# Antibody Fv variants against an S4 domain protein

The site on this RNA-binding S4 domain-containing protein from Sphingomonadales posed a mixed chemical problem. Nonpolar side chains on its strands lay near basic residues, exposed backbone and a polar C-terminal tail, so a binder had to cover greasy surface while finding partners for the polar groups it buried.

Target sequence: MRIDRLLWMLRMAKTRSQAQALVAKGHVRLNGRRVLRAACGVGTGDVLVLPMASGVRVIAIDALPARRGPADEARRHYHEIESVSQQATDA

Starting antibody Fv: VH: QVQLVQSGAEVKKPGSSVKVSCKASGYTISKYAIHWVRQAPGQGLEWMGEIISRFGIRDYNQRFKGRVTITADESTSTAYMELSSLRSEDTAVYYCARARNLFRGELDIWGQGTLVTVSS VL: DIVMTQTPLSLSVTPGQPASISCRSSQSLLNELQPDNLHWYLQKPGQSPQLLIYEVSNRASGVPDRFSGSGSGTDFTLKISRVEAEDVGVYYCMQYGYPPGTFGQGTKLEIK

Nothing was measured in a lab: every structure and outcome here was computed. Numbering runs sequentially along each chain shown. Binder residues are marked heavy or light, and all others belong to the target.

In the starting model, heavy CDR-H3 reached from target H27 and P51 to the tail, while CDR-H2 met R29, R34, V58 and E82. Light CDR-L1 and CDR-L3 gathered around the helix bearing K25.

## Light CDR-L3 and CDR-L2

Candidate 1 swapped G to S at light position 97 and gained predicted affinity over the starting design. In CDR-L3, the glycine backbone had hydrogen-bonded to target H27, whereas serine only grazed K25 and H27. Elsewhere, heavy F55 reached V56, the heavy R100 backbone bonded to Q87, and light Q34 bonded to the P51 backbone. The benefit may therefore have been indirect, perhaps through a less flexible loop. This became the current lead.

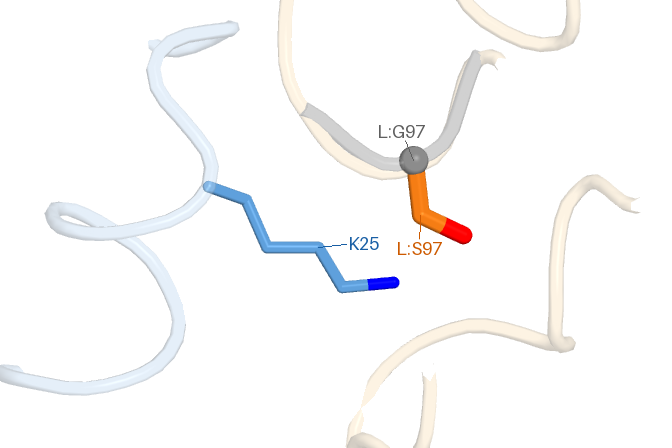
G to S at light 97 beside target K25, with the old side chain gray, the new one orange and target residues blue. Each close-up shows one of several predicted models, with close polar atoms joined by dashes; some don't hold up in repeat predictions, and the text doesn't count them.

Candidate 2, E to V at light position 55, was predicted to bind far more weakly than the current lead. The CDR-L2 glutamate had only brushed target Q86, yet with valine the complex could not be placed reliably. So marginal a contact did not explain the loss.

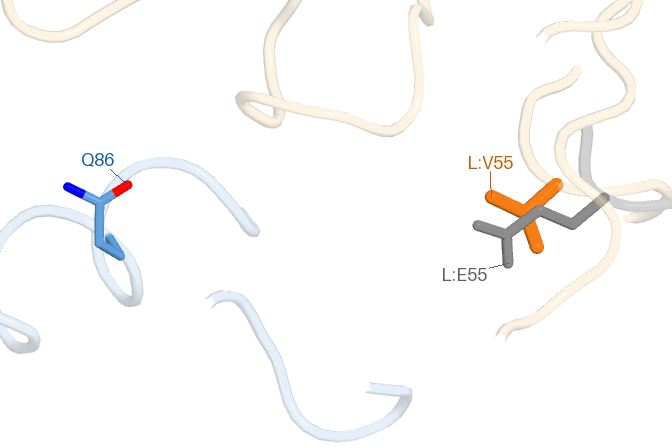
E to V at light 55, with target Q86.

Candidate 3, carrying P to L at light position 99, showed a large gain in predicted affinity over the current lead. The CDR-L3 proline had rested against target G26, H27 and R34. Leucine kept H27 and R34 and added a backbone-to-backbone hydrogen bond with K25, plausibly because it has the amide hydrogen that proline lacks. Light L33 also gained packing on A13 and M52, and light P35 on A53. Heavy D59 lost its salt bridge to R34 and heavy L102 left V84, but the swap was carried forward.

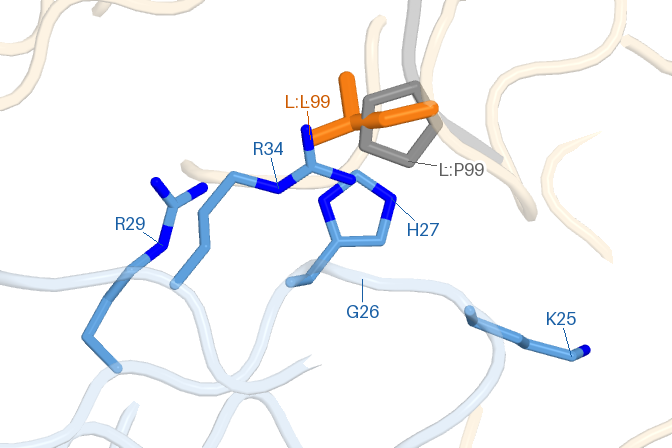
P to L at light 99, with target K25, G26, H27, R29 and R34.

## Heavy CDR-H3 between the strands and the tail

In candidate 4, R to S at heavy position 104, modelled recognition was far poorer than in the current lead. Arginine had hydrogen-bonded to the backbone of target M52 and A53, and had both bonded to and lain against Q86. Serine, probably too short to reach, held no lasting contact. The tail loosened too, as heavy R100 lost A88 and light Y54 lost T89 and its bond to D90.

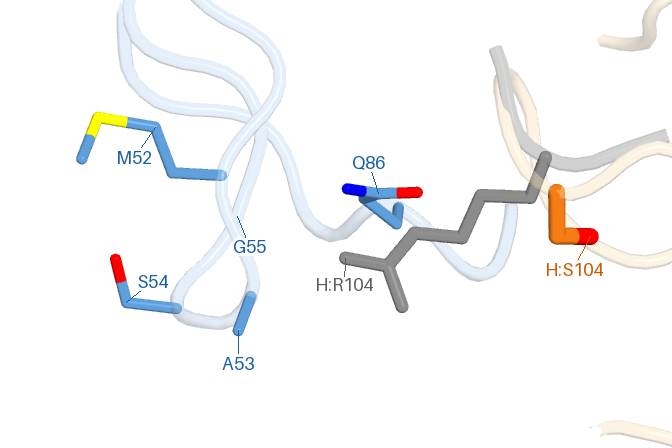
R to S at heavy 104, with target M52, A53 and Q86.

Candidate 5 put N to T at heavy position 101 into the current lead, which impaired predicted binding. Asparagine had packed against target Q86 and Q87 and bonded to the Q87 backbone. Threonine retained only the Q86 packing, while heavy R100 lost A88 and D90 and heavy R104 lost M52. The amide apparently helped align the loop with the tail.

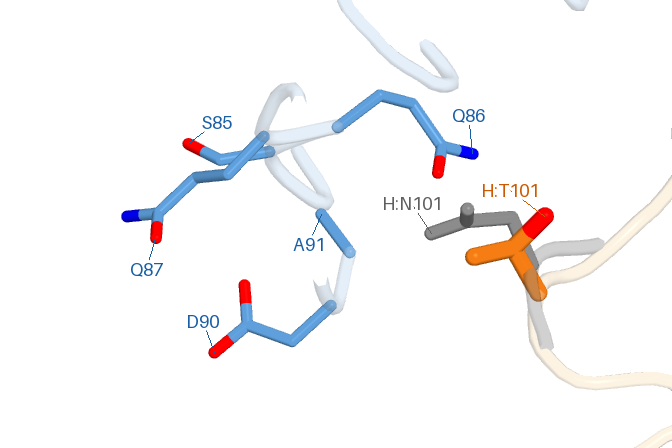
N to T at heavy 101, with target Q86, Q87 and D90.

As a result of F to L at heavy position 103, candidate 6 lost predicted affinity relative to the current lead. The ring had covered target H27, V49, P51 and V56, of which leucine reached only P51. New packing by heavy L102 on V84 and light Q34 on P51 did not compensate, suggesting that this patch needed breadth as well as hydrophobicity.

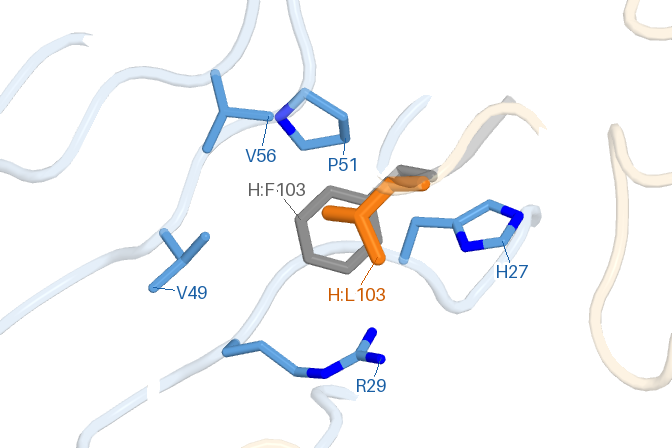
F to L at heavy 103, with target H27, V49, P51 and V56.

## Around target P51, M52 and A53

Candidate 7, Q to V at light position 34, was computed to be about equivalent to the current lead. In CDR-L1, glutamine had touched target L22 and hydrogen-bonded to the P51 backbone. Valine packed against K25 and M52 instead, possibly an even trade, and was not kept.

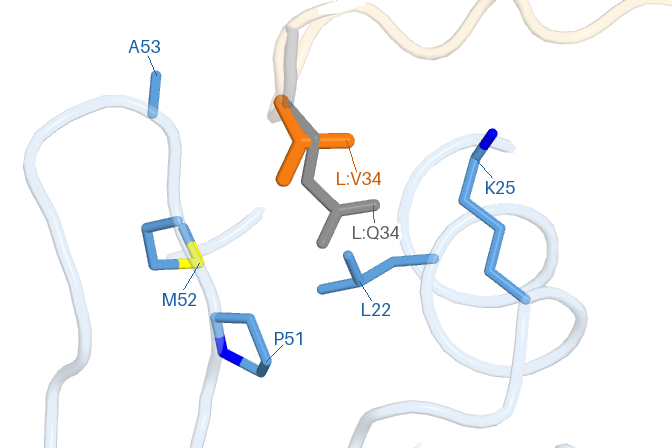
Q to V at light 34, with target L22, K25, P51 and M52.

Compared with the current lead, candidate 8, carrying Q to N at light position 34, showed essentially no change in predicted affinity. The shorter amide preserved the bond to the target P51 backbone and leaned on M52 in place of L22, while light L33 lost M52. The position seemed to allow several arrangements, and glutamine stayed.

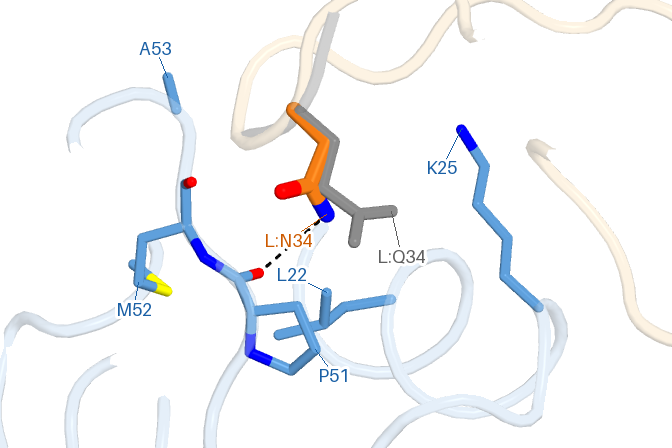
Q to N at light 34, with target L22, P51 and M52.

In candidate 9, R to H at heavy position 104, predicted recognition fell far below that of the current lead. Histidine still lay against target Q86 but made none of arginine's hydrogen bonds to M52, A53 or Q86. Heavy R100, light Y54 and light S61 all lost polar links to D90. Together with the serine result, this pointed to a need for arginine's reach and hydrogen-bond donors.

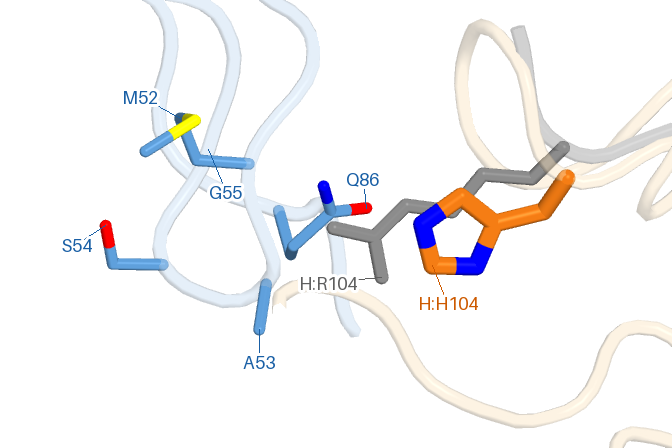
R to H at heavy 104, with target M52, A53 and Q86.

## Heavy CDR-H2 and the surface around target H27

Introduced into the current lead as candidate 10, I to L at heavy position 52 severely impaired modelled binding. Neither residue made a persistent target contact from this CDR-H2 position. Even so, heavy R100 lost A88 and D90 and heavy F103 lost H27, although heavy L102 gained V84. The beta-branched isoleucine may have supported CDR-H3 from within the antibody.

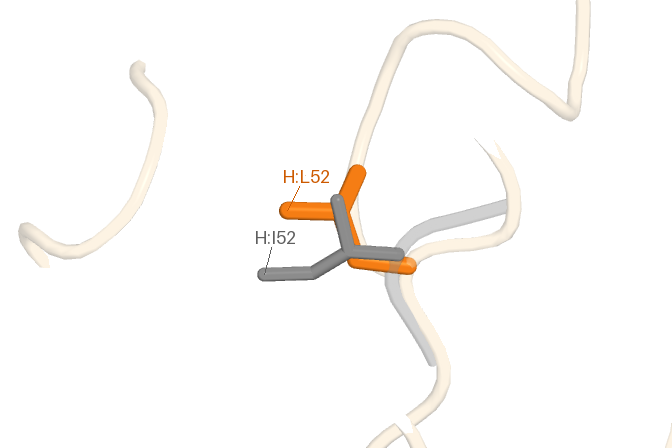
I to L at heavy 52, with no target residue near enough to be drawn.

With S to E at light position 97, candidate 11 suffered a large loss of predicted affinity. In the current lead, serine packed against target K25 and its backbone bonded to H27. Glutamate kept both and added a salt bridge to K25, but the pose shifted. Light L33 and light Q34 gained packing on A53 and the light L99 backbone bonded to R34, while heavy F103 lost V49 and heavy R104 lost M52 and A53. The charge pair seemed to come at the expense of CDR-H3.

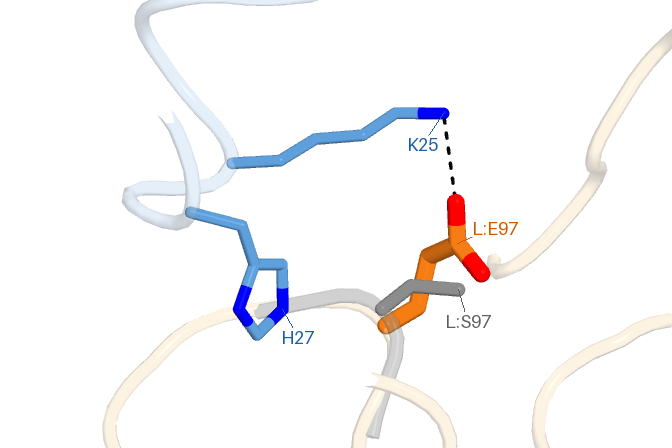
S to E at light 97, with target K25 and H27.

Candidate 12, F to Y at heavy position 55, came out about level with the current lead in predicted binding. The CDR-H2 ring stayed on target V56 and V58, and tyrosine added packing on V49 and a hydrogen bond to E82. The cost of taking its hydroxyl out of water may have offset these additions. Phenylalanine was retained.

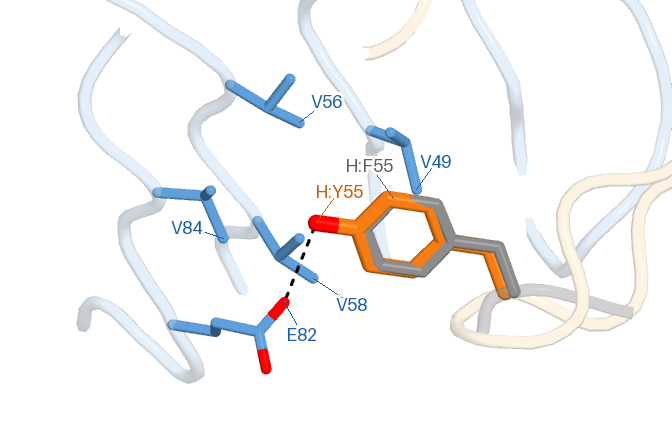
F to Y at heavy 55, with target V49, V56, V58 and E82.

Against the current lead, candidate 13, bearing I to L at heavy position 57, showed no appreciable change in computed affinity. Both isomers lay against target R29, and leucine also reached G32. Branching appeared to matter little at this CDR-H2 position, and the swap was dropped.

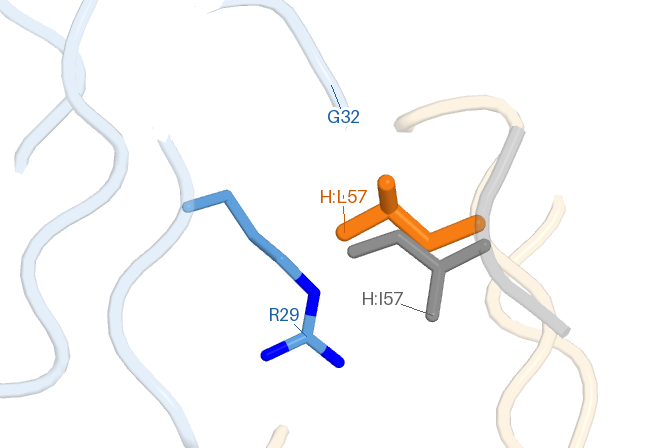
I to L at heavy 57, with target R29 and G32.

In candidate 14, F to T at heavy position 103, expected recognition was far poorer than in the current lead. No dependable pose emerged, so threonine's contacts could not be read. A small polar side chain presumably could not replace the ring across target H27, V49, P51 and V56, consistent with the milder loss for leucine.

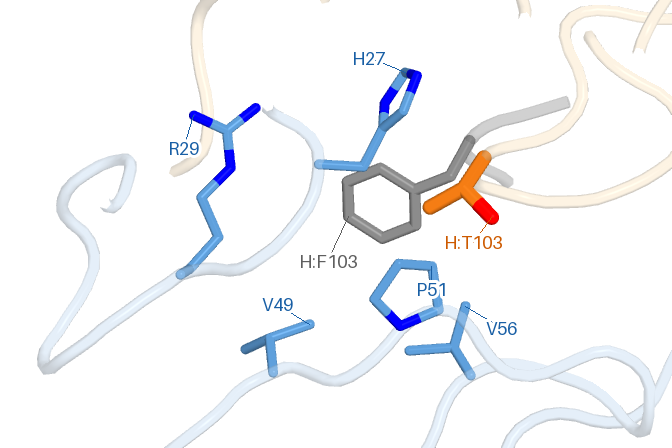
F to T at heavy 103, with target H27, V49, P51 and V56.

## The light chain at target K25

Candidate 15 placed Y to N at light position 98 in the current lead and left predicted binding about the same. The CDR-L3 tyrosine had covered target A24 and K25. Asparagine gave up A24 but packed against and hydrogen-bonded to K25, while the light L29 backbone lost its bond to that lysine. The changes seemed to cancel, and tyrosine stayed.

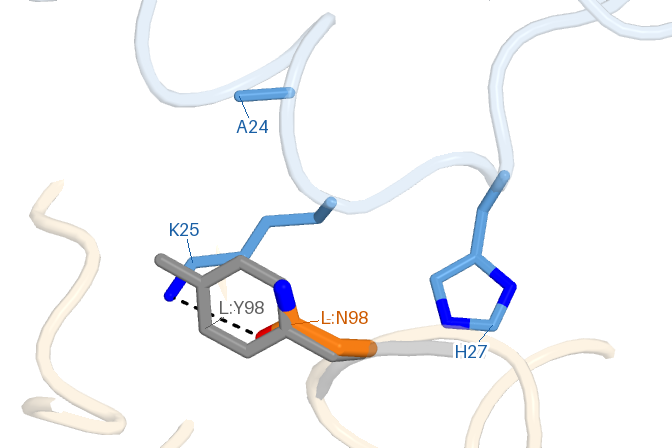
Y to N at light 98, with target A24, K25 and H27.

As a result of N to S at light position 31, candidate 16 gained predicted affinity over the current lead. Both residues packed against target K25 from CDR-L1, so the contacts did not account for the gain. The smaller side chain may simply have fitted better beside the helix. The swap was kept.

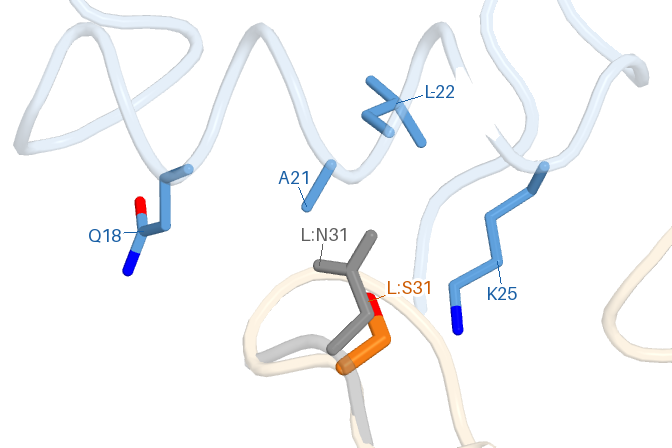
N to S at light 31, with target Q18, A21, L22 and K25.

## The whole interface

Candidate 16 was the best design overall, with predicted binding far stronger than that of the start. It combined G to S at light position 97, P to L at light position 99 and N to S at light position 31, with the heavy chain unchanged.

Final sequence: VH: QVQLVQSGAEVKKPGSSVKVSCKASGYTISKYAIHWVRQAPGQGLEWMGEIISRFGIRDYNQRFKGRVTITADESTSTAYMELSSLRSEDTAVYYCARARNLFRGELDIWGQGTLVTVSS VL: DIVMTQTPLSLSVTPGQPASISCRSSQSLLSELQPDNLHWYLQKPGQSPQLLIYEVSNRASGVPDRFSGSGSGTDFTLKISRVEAEDVGVYYCMQYSYLPGTFGQGTKLEIK

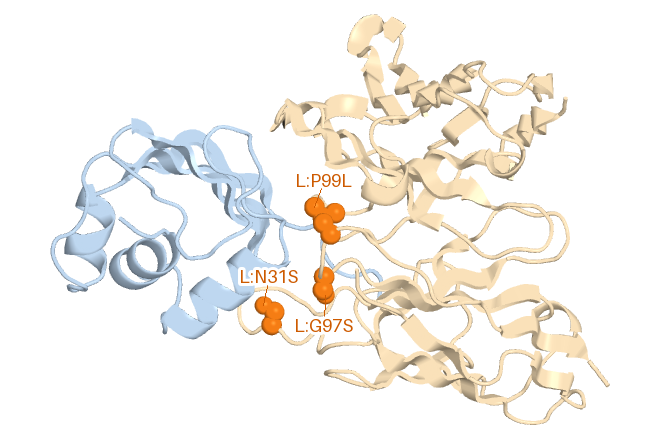
The whole final complex, with the target pale blue, the binder pale orange and side chains that differ from the start as orange spheres.

The predictions favored an interface anchored by CDR-H3. That meant a broad aromatic ring at heavy 103 over target H27, V49, P51 and V56, arginine at heavy 104 linking the M52 and A53 backbone to Q86, and asparagine at heavy 101 against the tail. Every replacement tried at these positions lowered predicted binding.

On the light chain, they favored small serines at positions 31 and 97 near target K25, and leucine at light 99, which offered both nonpolar packing and a backbone donor. Light 34, light 98, heavy 55 and heavy 57 tolerated the alternatives tried, without benefit.

The predictions argued against glutamate at light 97, despite its salt bridge. They also favored keeping isoleucine at heavy 52 and glutamate at light 55, where leucine and valine respectively were very costly although the original residues made little or no contact with the target.